The binder covered a largely helical face of the Death-on-curing protein from Paenibacillaceae, where hydrophobic side chains lay among polar and charged ones beside a short strand. The starting design was a 63-residue minibinder with two helices. All structures and binding effects described here came from prediction, not measurement.

Target sequence: MKIIYLTRKQIVQLHDYALSQDGGLDGIKEPGYLDLIAEKPYTTLFNEEQYPGLFLKAAIYMEGLATAHAFNDANKRTALFVMLTFMSINGYSIDADADDLFEVTILVATNRWNRTQLARWIEEHARLS

Starting binder sequence: SASRELRRATREFQENVRRARNAVDGSGDDEELDEALEEVFDDFVKFLARLFDEARRRRRRRR

Here is the predicted structure of the unmutated complex.
């Protein structure tokens, strides 16, 4: 199955909606980080994918956005929305309540969970739709 | 529940993406496809925003 990736433009679009909910300072704080996060899931070295698998790629998006300050505000909510949207465009819904999704986002943002733990959680809750 | 709503919204989103791709198929213009998908993407993100805004309001009331 060919994986559909999110563009920088789509990540900014998701941030716009996340910001409207939280309030705060609009804008991209680190445009280089934003480009890096958008490109990281399909990174290859010597013609080999560095991050194989849908769930690991979803975790890379979410971890990158939740822990880096690519935007001035709303980084945590953007990270959650990007992960959910990436999974959805690739045919999966996440079987979890909103409270669980908020908690997972905080665990990632505070470095209580690493990328591997996040990818495992995503895999365990993913359902074909 | 949130998980049920997410599953339904995901199916609708996938359907709308497929329809948008089919509508521009044969033109070969990547810019036209990007524009068609922008609205489909916007609708899905508005849904996410509404879902989590309601959940956030419930969390504040429980404090």
């Amino acid at each position: 199955m060919k994986i559909i990736y999110l563009t920088r433009k789509q990540i900014v679009q998701l941030h716009d909606y996340a910001l409207s909910q939280d309030g705060g300072l609009d804008g991209i704080k680190e445009p280089g980080y934003l480009d890096l996060i958008a490109e990281k899931p399909y990174t290859t070295l010597f013609n080999e994918e560095q991050y194989p698998g849908l769930f690991l790629k979803a975790a890379i998006y979410m971890e990158g956005l939740a822990t880096a300050h690519a935007f001035n505000d709303a980084n945590k909510r953007t990270a959650l929305f990007v992960m959910l949207t990436f999974m959805s465009i690739n045919g999966y819904s996440i079987d979890a309540d909103a409270d669980d999704l908020f908690e997972v986002t905080i665990l990632v943002a505070t470095n209580r969970w690493n990328r591997t733990q996040l990818a495992r959680w995503i895999e365990e809750h993913a359902r074909l739709s | 529940s949130a998980s049920r709503e997410l599953r339904r919204a995901t199916r609708e989103f996938q359907e709308n993406v497929r329809r948008a791709r089919n509508a521009v198929d044969g033109s070969g213009d990547d810019e036209e496809l990007d524009e068609a998908l922008e609205e489909v993407f916007d609708d899905f993100v508005k849904f996410l925003a509404r879902l989590f805004d309601e959940a956030r309001r419930r969390r504040r009331r429980r404090r």

Changes always refer to binder residues. Each variant was built on and compared with the baseline, the best design up to that point.

The first variant combined F13→S in helix 1 with V45→I, L48→V and R59→V in helix 2. On the target, the original residues touched S88 and I89, L14 and Y17, F81 and L84, and F102, respectively. The variant was predicted to bind far more weakly than the baseline. No reliable bound arrangement emerged. Shortening F13 and L48 may have removed needed hydrophobic surface, but the four effects could not be separated.

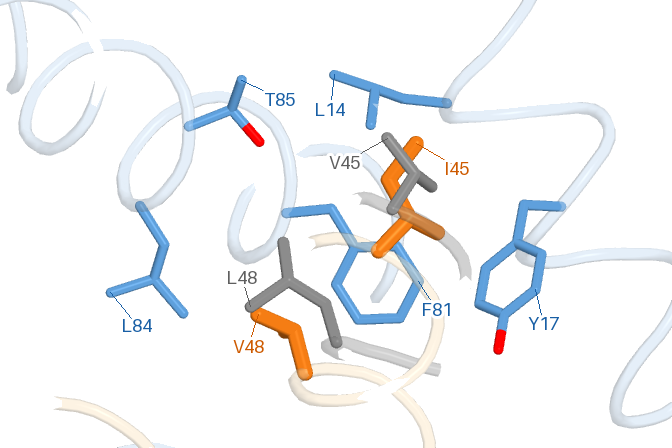
V45→I and L48→V near target L14, Y17, F81 and L84, with old side chains gray, new ones orange and target residues blue. The close-ups each come from a single predicted structure, whose polar contacts are dashed; only those that persist from model to model count as bonds in the text.

R50→K altered a helix 2 residue with no consistent target contact. The model expected binding to hold. Lysine was equally uninvolved, although binder R11 lost its contact with target S129. Keeping the charge at a position outside the interface probably disturbed little, and the baseline stayed.

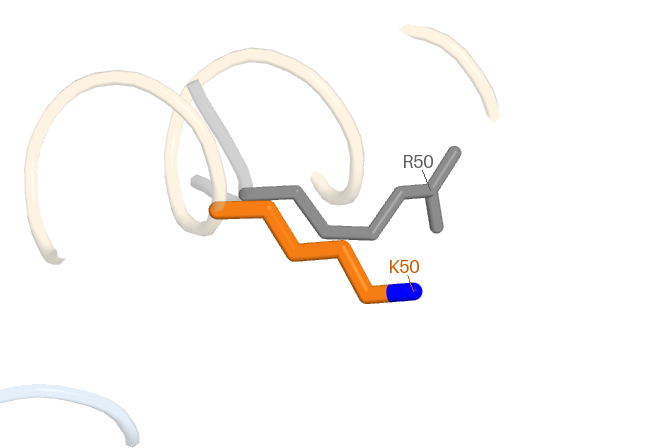
R50→K, with no target residue near enough to be drawn.

L6→F enlarged a helix 1 residue that grazed target S93, I94, A96 and L101. The change sharply reduced predicted binding. The complex could not be modelled with confidence, perhaps because a rigid ring needed more room than leucine against the target's strand.

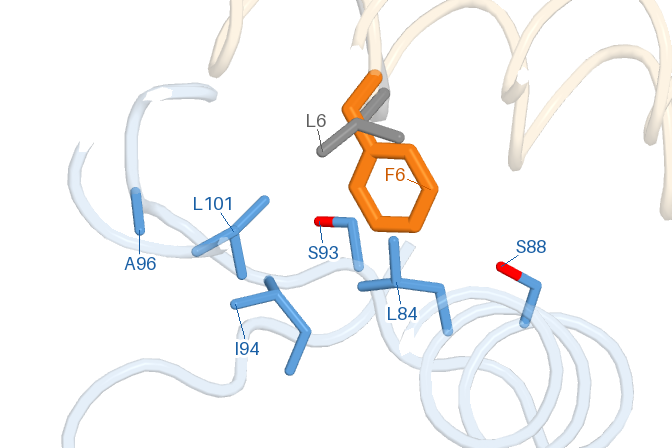
L6→F near target S93, I94, A96 and L101.

T10→L, Q14→Y, L48→F and R62→S came together. T10 had hydrogen-bonded to target S88 and touched S93, Q14 lay against target G91, L48 against target F81 and L84, and R62 paired with target D99. Variant and baseline were predicted to bind about equally. The binder, however, sat differently: L10 met target A98 and L101, Y14 brushed target L84, I94 and L101, F48 met target L14, and S62 had no regular partner. This said little about any single change in the original arrangement, and none was kept.

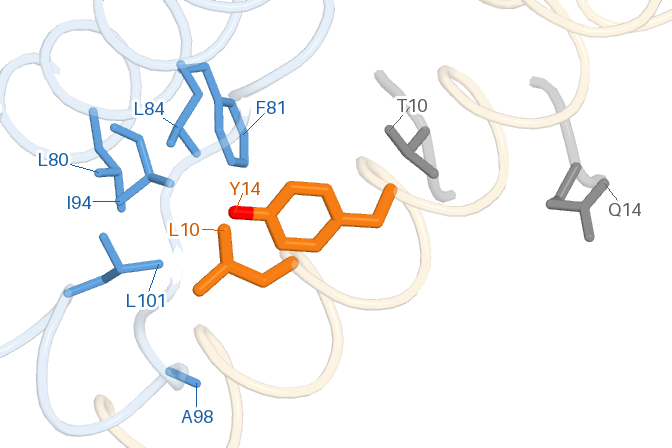
T10→L and Q14→Y near target L84, I94, A98 and L101, with the old binder overlaid on the new pose.

F52→W enlarged a helix 2 ring surrounded by target L80, F81, L84, A98, L101 and F102. The model expected binding to rise. Tryptophan kept target L80, F81 and F102 and exchanged the others for R77 and T105, while binder D53 gained a hydrogen bond to target Q21. The broader indole probably filled this mostly hydrophobic pocket better. The variant became the baseline.

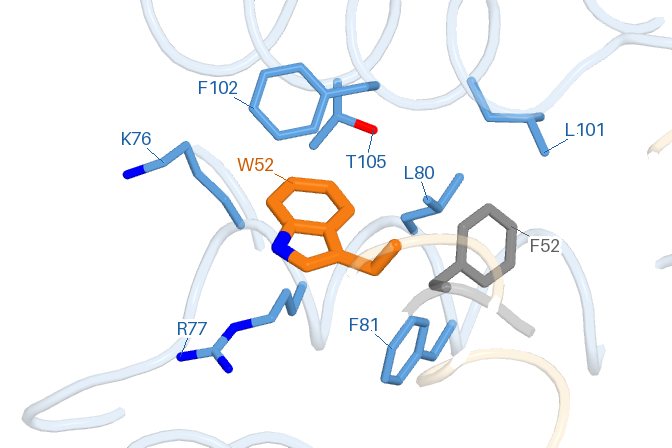
F52→W among target R77, L80, F81, F102 and T105.

L6→W replaced a leucine that now rested on target I94. The computed effect was a large loss of binding. Tryptophan touched target L84 and I94 and hydrogen-bonded to the I94 backbone, but binder A2, S3 and T10 lost interactions with target D97, A96 and S88. As with phenylalanine, bulk here may have unseated the start of helix 1.

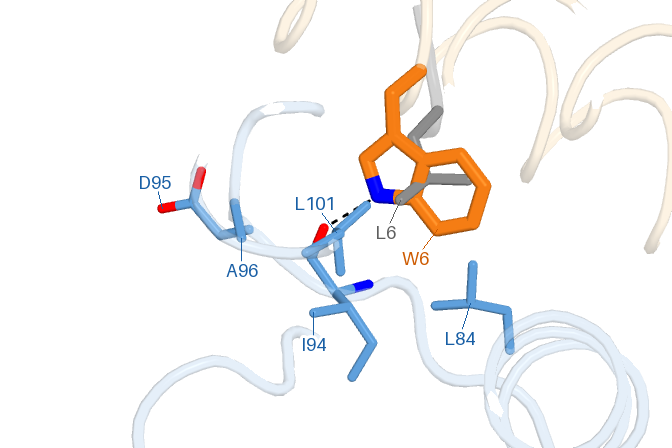
L6→W near target L84, I94, D95 and A96.

Q14→F replaced a helix 1 glutamine that, in this baseline, touched target S88 and G91 and hydrogen-bonded to the S88 backbone and to S129. Predicted binding was far weaker. The ring lay against target I89, N90 and G91 but could make neither hydrogen bond, and its packing apparently did not compensate.

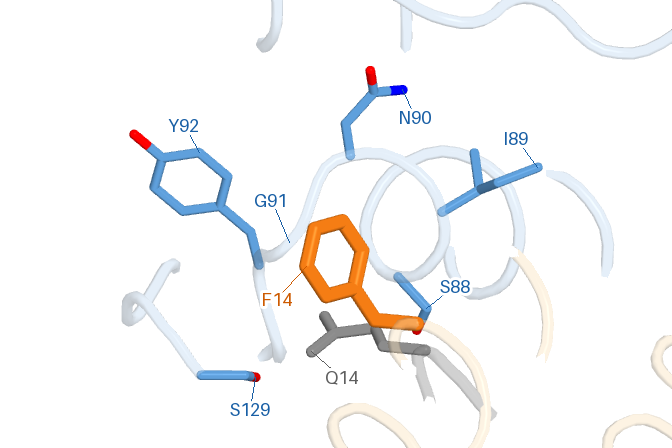
Q14→F near target S88, I89, N90, G91 and S129.

F13→I, F41→Y, A55→E and R58→Q were combined. On the target, F13 touched T85, S88 and I89; F41 touched L6, Q10, T85 and I89; A55 touched A98 and F102; and R58 skirted D97 and D99. The model expected binding to fall steeply and gave no dependable placement. Losing the F13 ring and adding negative charge near the target's aspartates were plausible causes, though neither was tested alone.

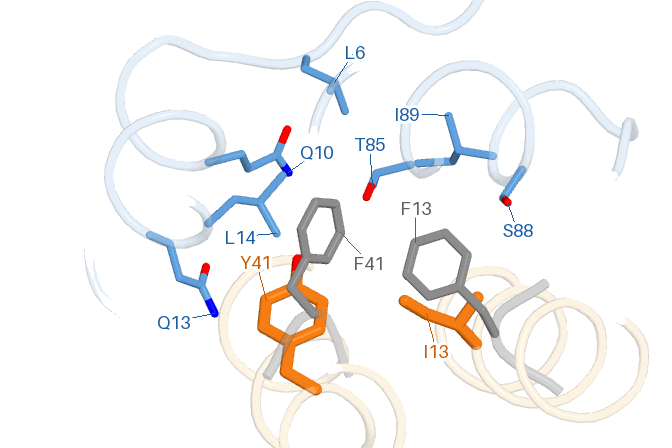
F41→Y and F13→I near target L6, Q10, T85, S88 and I89, with the variant overlaid on the earlier pose.

S3→R, near the start of helix 1, replaced a serine that hydrogen-bonded to target D95 and touched A96. The change boosted predicted binding. Arginine contacted both residues and formed a salt bridge with D95, although binder T10 lost its hydrogen bond to target S88. A long, positive side chain likely suited this acidic stretch, and the change was carried forward.

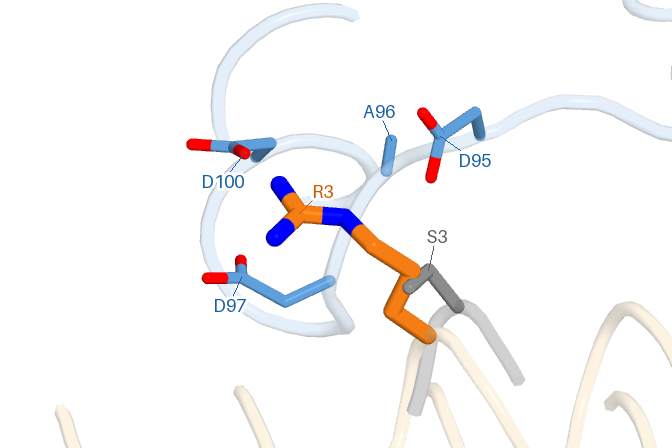
S3→R near target D95, A96, D97 and D100.

Q14→L placed an aliphatic side chain where glutamine hydrogen-bonded to the backbone of target S88 and to S129. This variant was predicted to bind more weakly than the baseline. Leucine touched target S88, I89 and G91, and binder T10 regained its bond to S88. The penalty was smaller than with phenylalanine, but both results suggested that glutamine's polar bonds mattered.

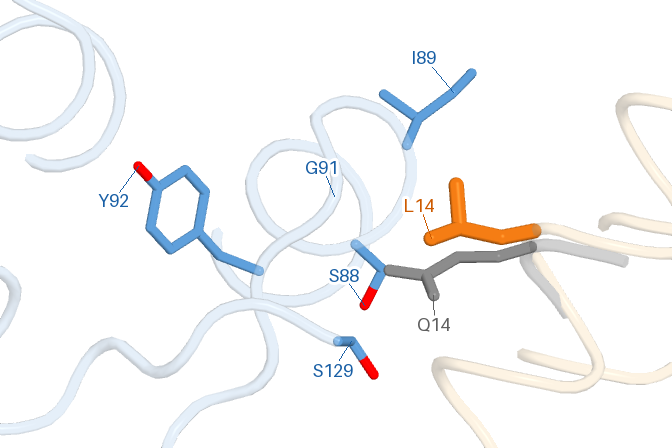
Q14→L near target S88, I89, G91 and S129.

F41→I removed a helix 2 ring that contacted target L6, Q10, T85 and I89. The model expected binding to stay about level. Isoleucine instead met target Q10, Q13 and L14, and binder A49 lost touch with target F81. The new packing apparently offset the old, so a ring seemed dispensable here. The baseline retained phenylalanine.

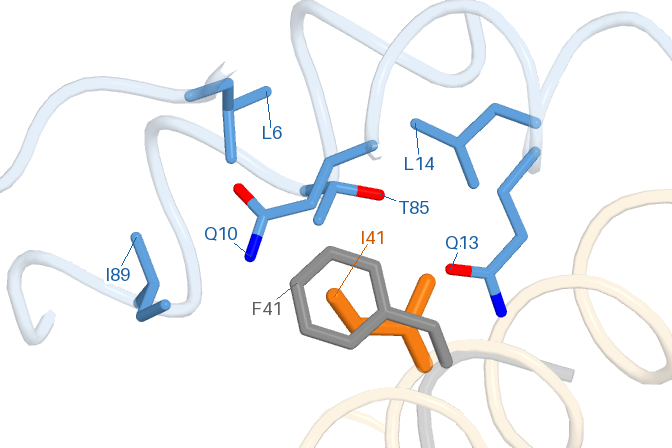
F41→I among target L6, Q10, Q13, L14, T85 and I89.

F44→L changed the helix 2 ring lying on target T85 and S88. It greatly reduced predicted binding, leaving no trustworthy model of the complex. Leucine was hydrophobic too, but may have lacked the reach or flat face to cover these small side chains.

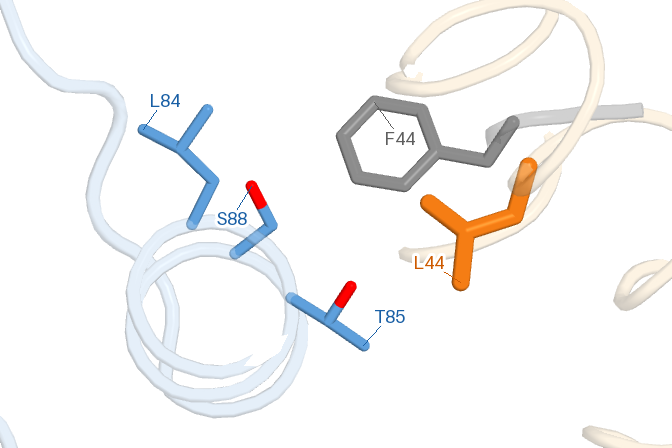
F44→L near target L84, T85 and S88.

The next variant carried F13→Y, K46→L, L48→I and A55→L. The original residues touched target T85, S88 and I89 (from position 13), Y17 (46), F81 and L84 (48), and A98 and F102 (55). Predicted binding was much weaker than the baseline's, and the binder's position was uncertain. An added hydroxyl, altered branching or extra bulk could each have disrupted the fit; no single cause was identifiable.

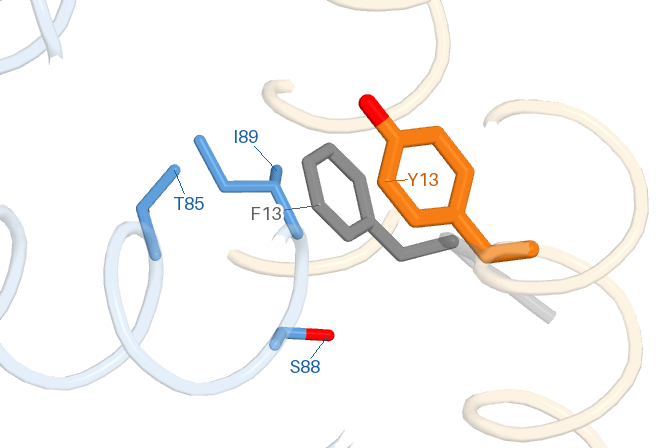
F13→Y near target T85, S88 and I89.

W52→S removed the ring contacting target R77, L80, F81, F102 and T105. The model expected binding to drop sharply and found no convincing arrangement. Serine presumably left the pocket empty, consistent with the order of preference here: tryptophan, phenylalanine, then serine.

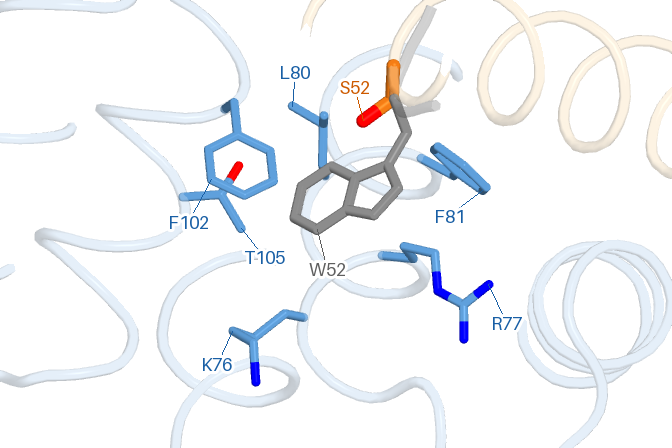
W52→S near target R77, L80, F81, F102 and T105, with the variant overlaid on the earlier pose.

L37→F enlarged a helix 2 residue that only brushed target Q10. Its computed effect was to weaken binding greatly. Phenylalanine made the same marginal contact, while binder F41, D42 and K46 lost interactions with target L6, Q13 and Y17, respectively. The ring's own contacts did not explain the result; it may have shifted helix 2.

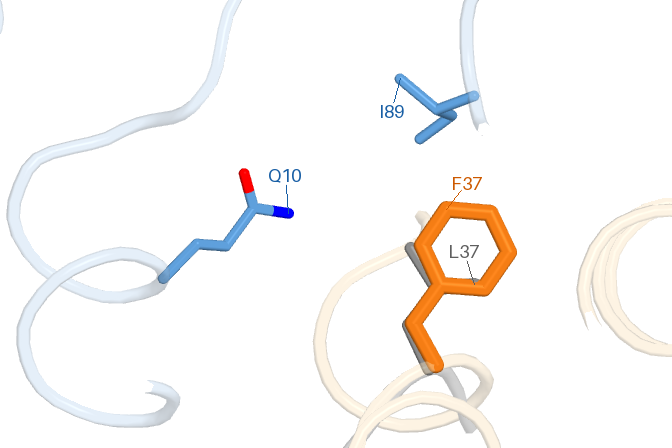
L37→F near target Q10 and I89.

E38→A, D53→R and A55→G in helix 2 accompanied R63→N at the tail. The E38 backbone hydrogen-bonded to target Q13, D53 sat near the like-charged target D22, A55 touched target A98 and F102, and R63 had no stable partner. The variant was predicted to bind more tightly and became the baseline. R53 formed a salt bridge with target D22, the A38 backbone bonded to target Y17, G55 made only faint contacts, and N63 remained free. Turning repulsion into attraction at position 53 was a plausible explanation, but its contribution was not isolated.

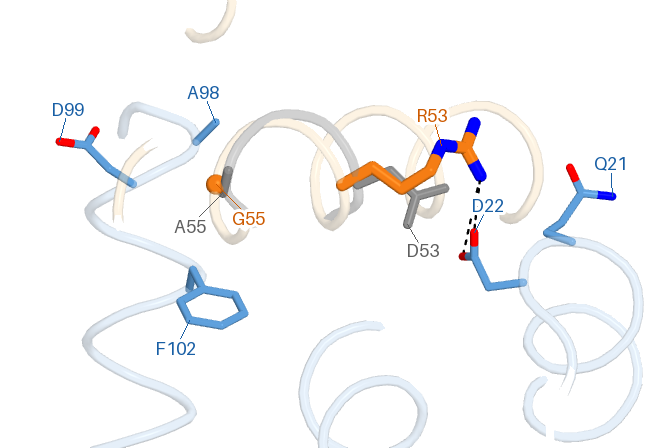
A55→G and D53→R near target Q21, D22, A98, D99 and F102.

V17→W, A49→M, G55→N and R56→W followed. On the target, V17 touched I89, A49 touched Q21, G55 grazed A98, D99 and F102, and R56 rested on F102. The model expected binding to fall. W17 added target I4, M49 spanned target A18, Q21, D22, R77 and F81, and N55 hydrogen-bonded to target D99. However, W56 had no lasting contact, and binder F44 lost target S88. Such losses, or crowding, may have outweighed the additions.

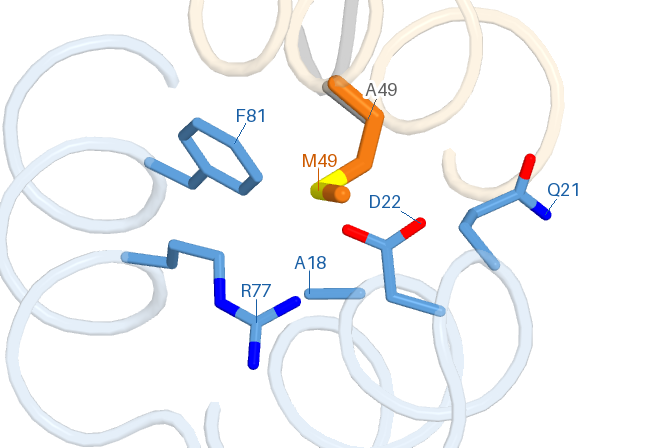
A49→M among target A18, Q21, D22, R77 and F81.

L51→F enlarged a helix 2 residue resting on target A98 and L101. The change cut predicted binding substantially. The ring kept both partners and binder R3 gained a salt bridge to target D100, but binder R58 lost its bridges to target D97 and D99. The extra bulk may have displaced the end of helix 2.

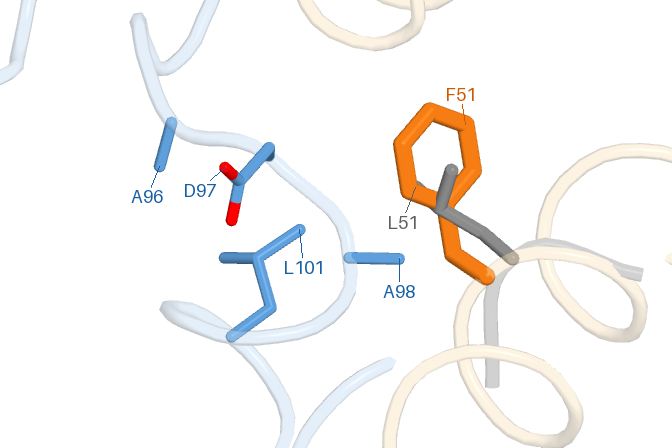
L51→F near target A96, D97, A98 and L101.

F44→M put a flexible side chain in place of the ring on target T85 and S88. The variant was predicted to bind far more weakly than the baseline, with no well-defined complex. Together with the leucine result, this suggested that the position needed phenylalanine's shape as well as its hydrophobicity.

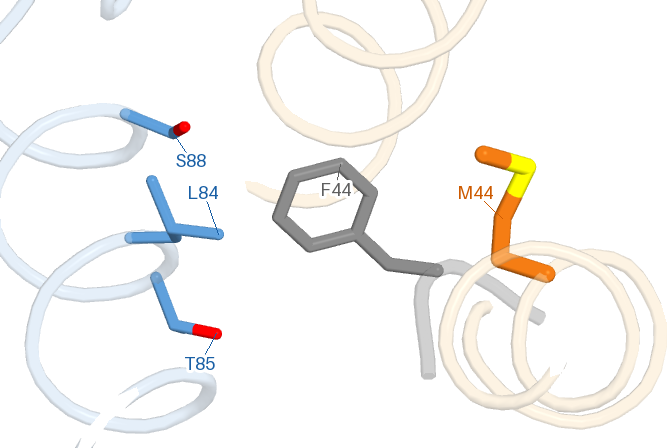
F44→M near target L84, T85 and S88, with the variant overlaid on the earlier pose.

The best design overall carried S3→R, E38→A, F52→W, D53→R, A55→G and R63→N. It was predicted to bind far better than the starting design, with a confidently modelled interface.

Final binder sequence: SARRELRRATREFQENVRRARNAVDGSGDDEELDEALAEVFDDFVKFLARLWREGRRRRRRRN

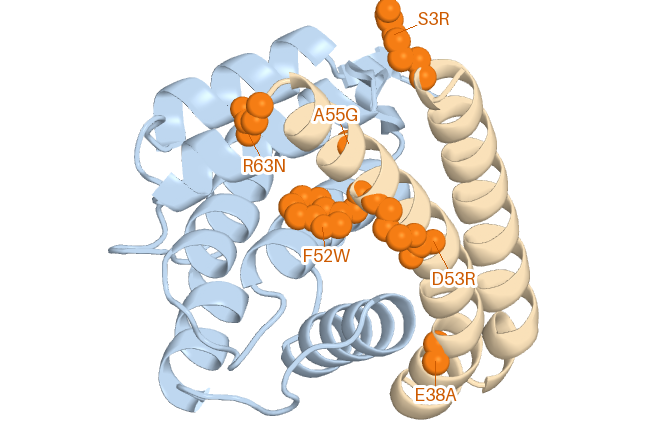
The final complex, with the target pale blue, the binder pale orange and side chains that differ from the start shown as orange spheres.

For this target, the predictions favored a fitted hydrophobic center: a large aromatic, tryptophan, at binder position 52 against target L80, F81 and F102, and phenylalanine at 44 over target T85 and S88. Binder F13 and L48 adjoined these, although they were only ever changed alongside other residues. Position 41 accepted either phenylalanine or isoleucine.

Around that center, the predictions favored glutamine at binder position 14, hydrogen-bonding to target S88 and S129, and positive charge facing the target's acidic residues. Arginine at 3, paired with target D95, had the clearest support. In the final model, binder R53 also paired with target D22, R58 with target D97 and D99, R59 with target E103, and R62 with target D99. The changes to avoid, as modelled, were aromatic replacements for the binder's leucines at 6, 37 and 51, hydrophobic replacements for Q14, and loss of the ring at 44 or 52.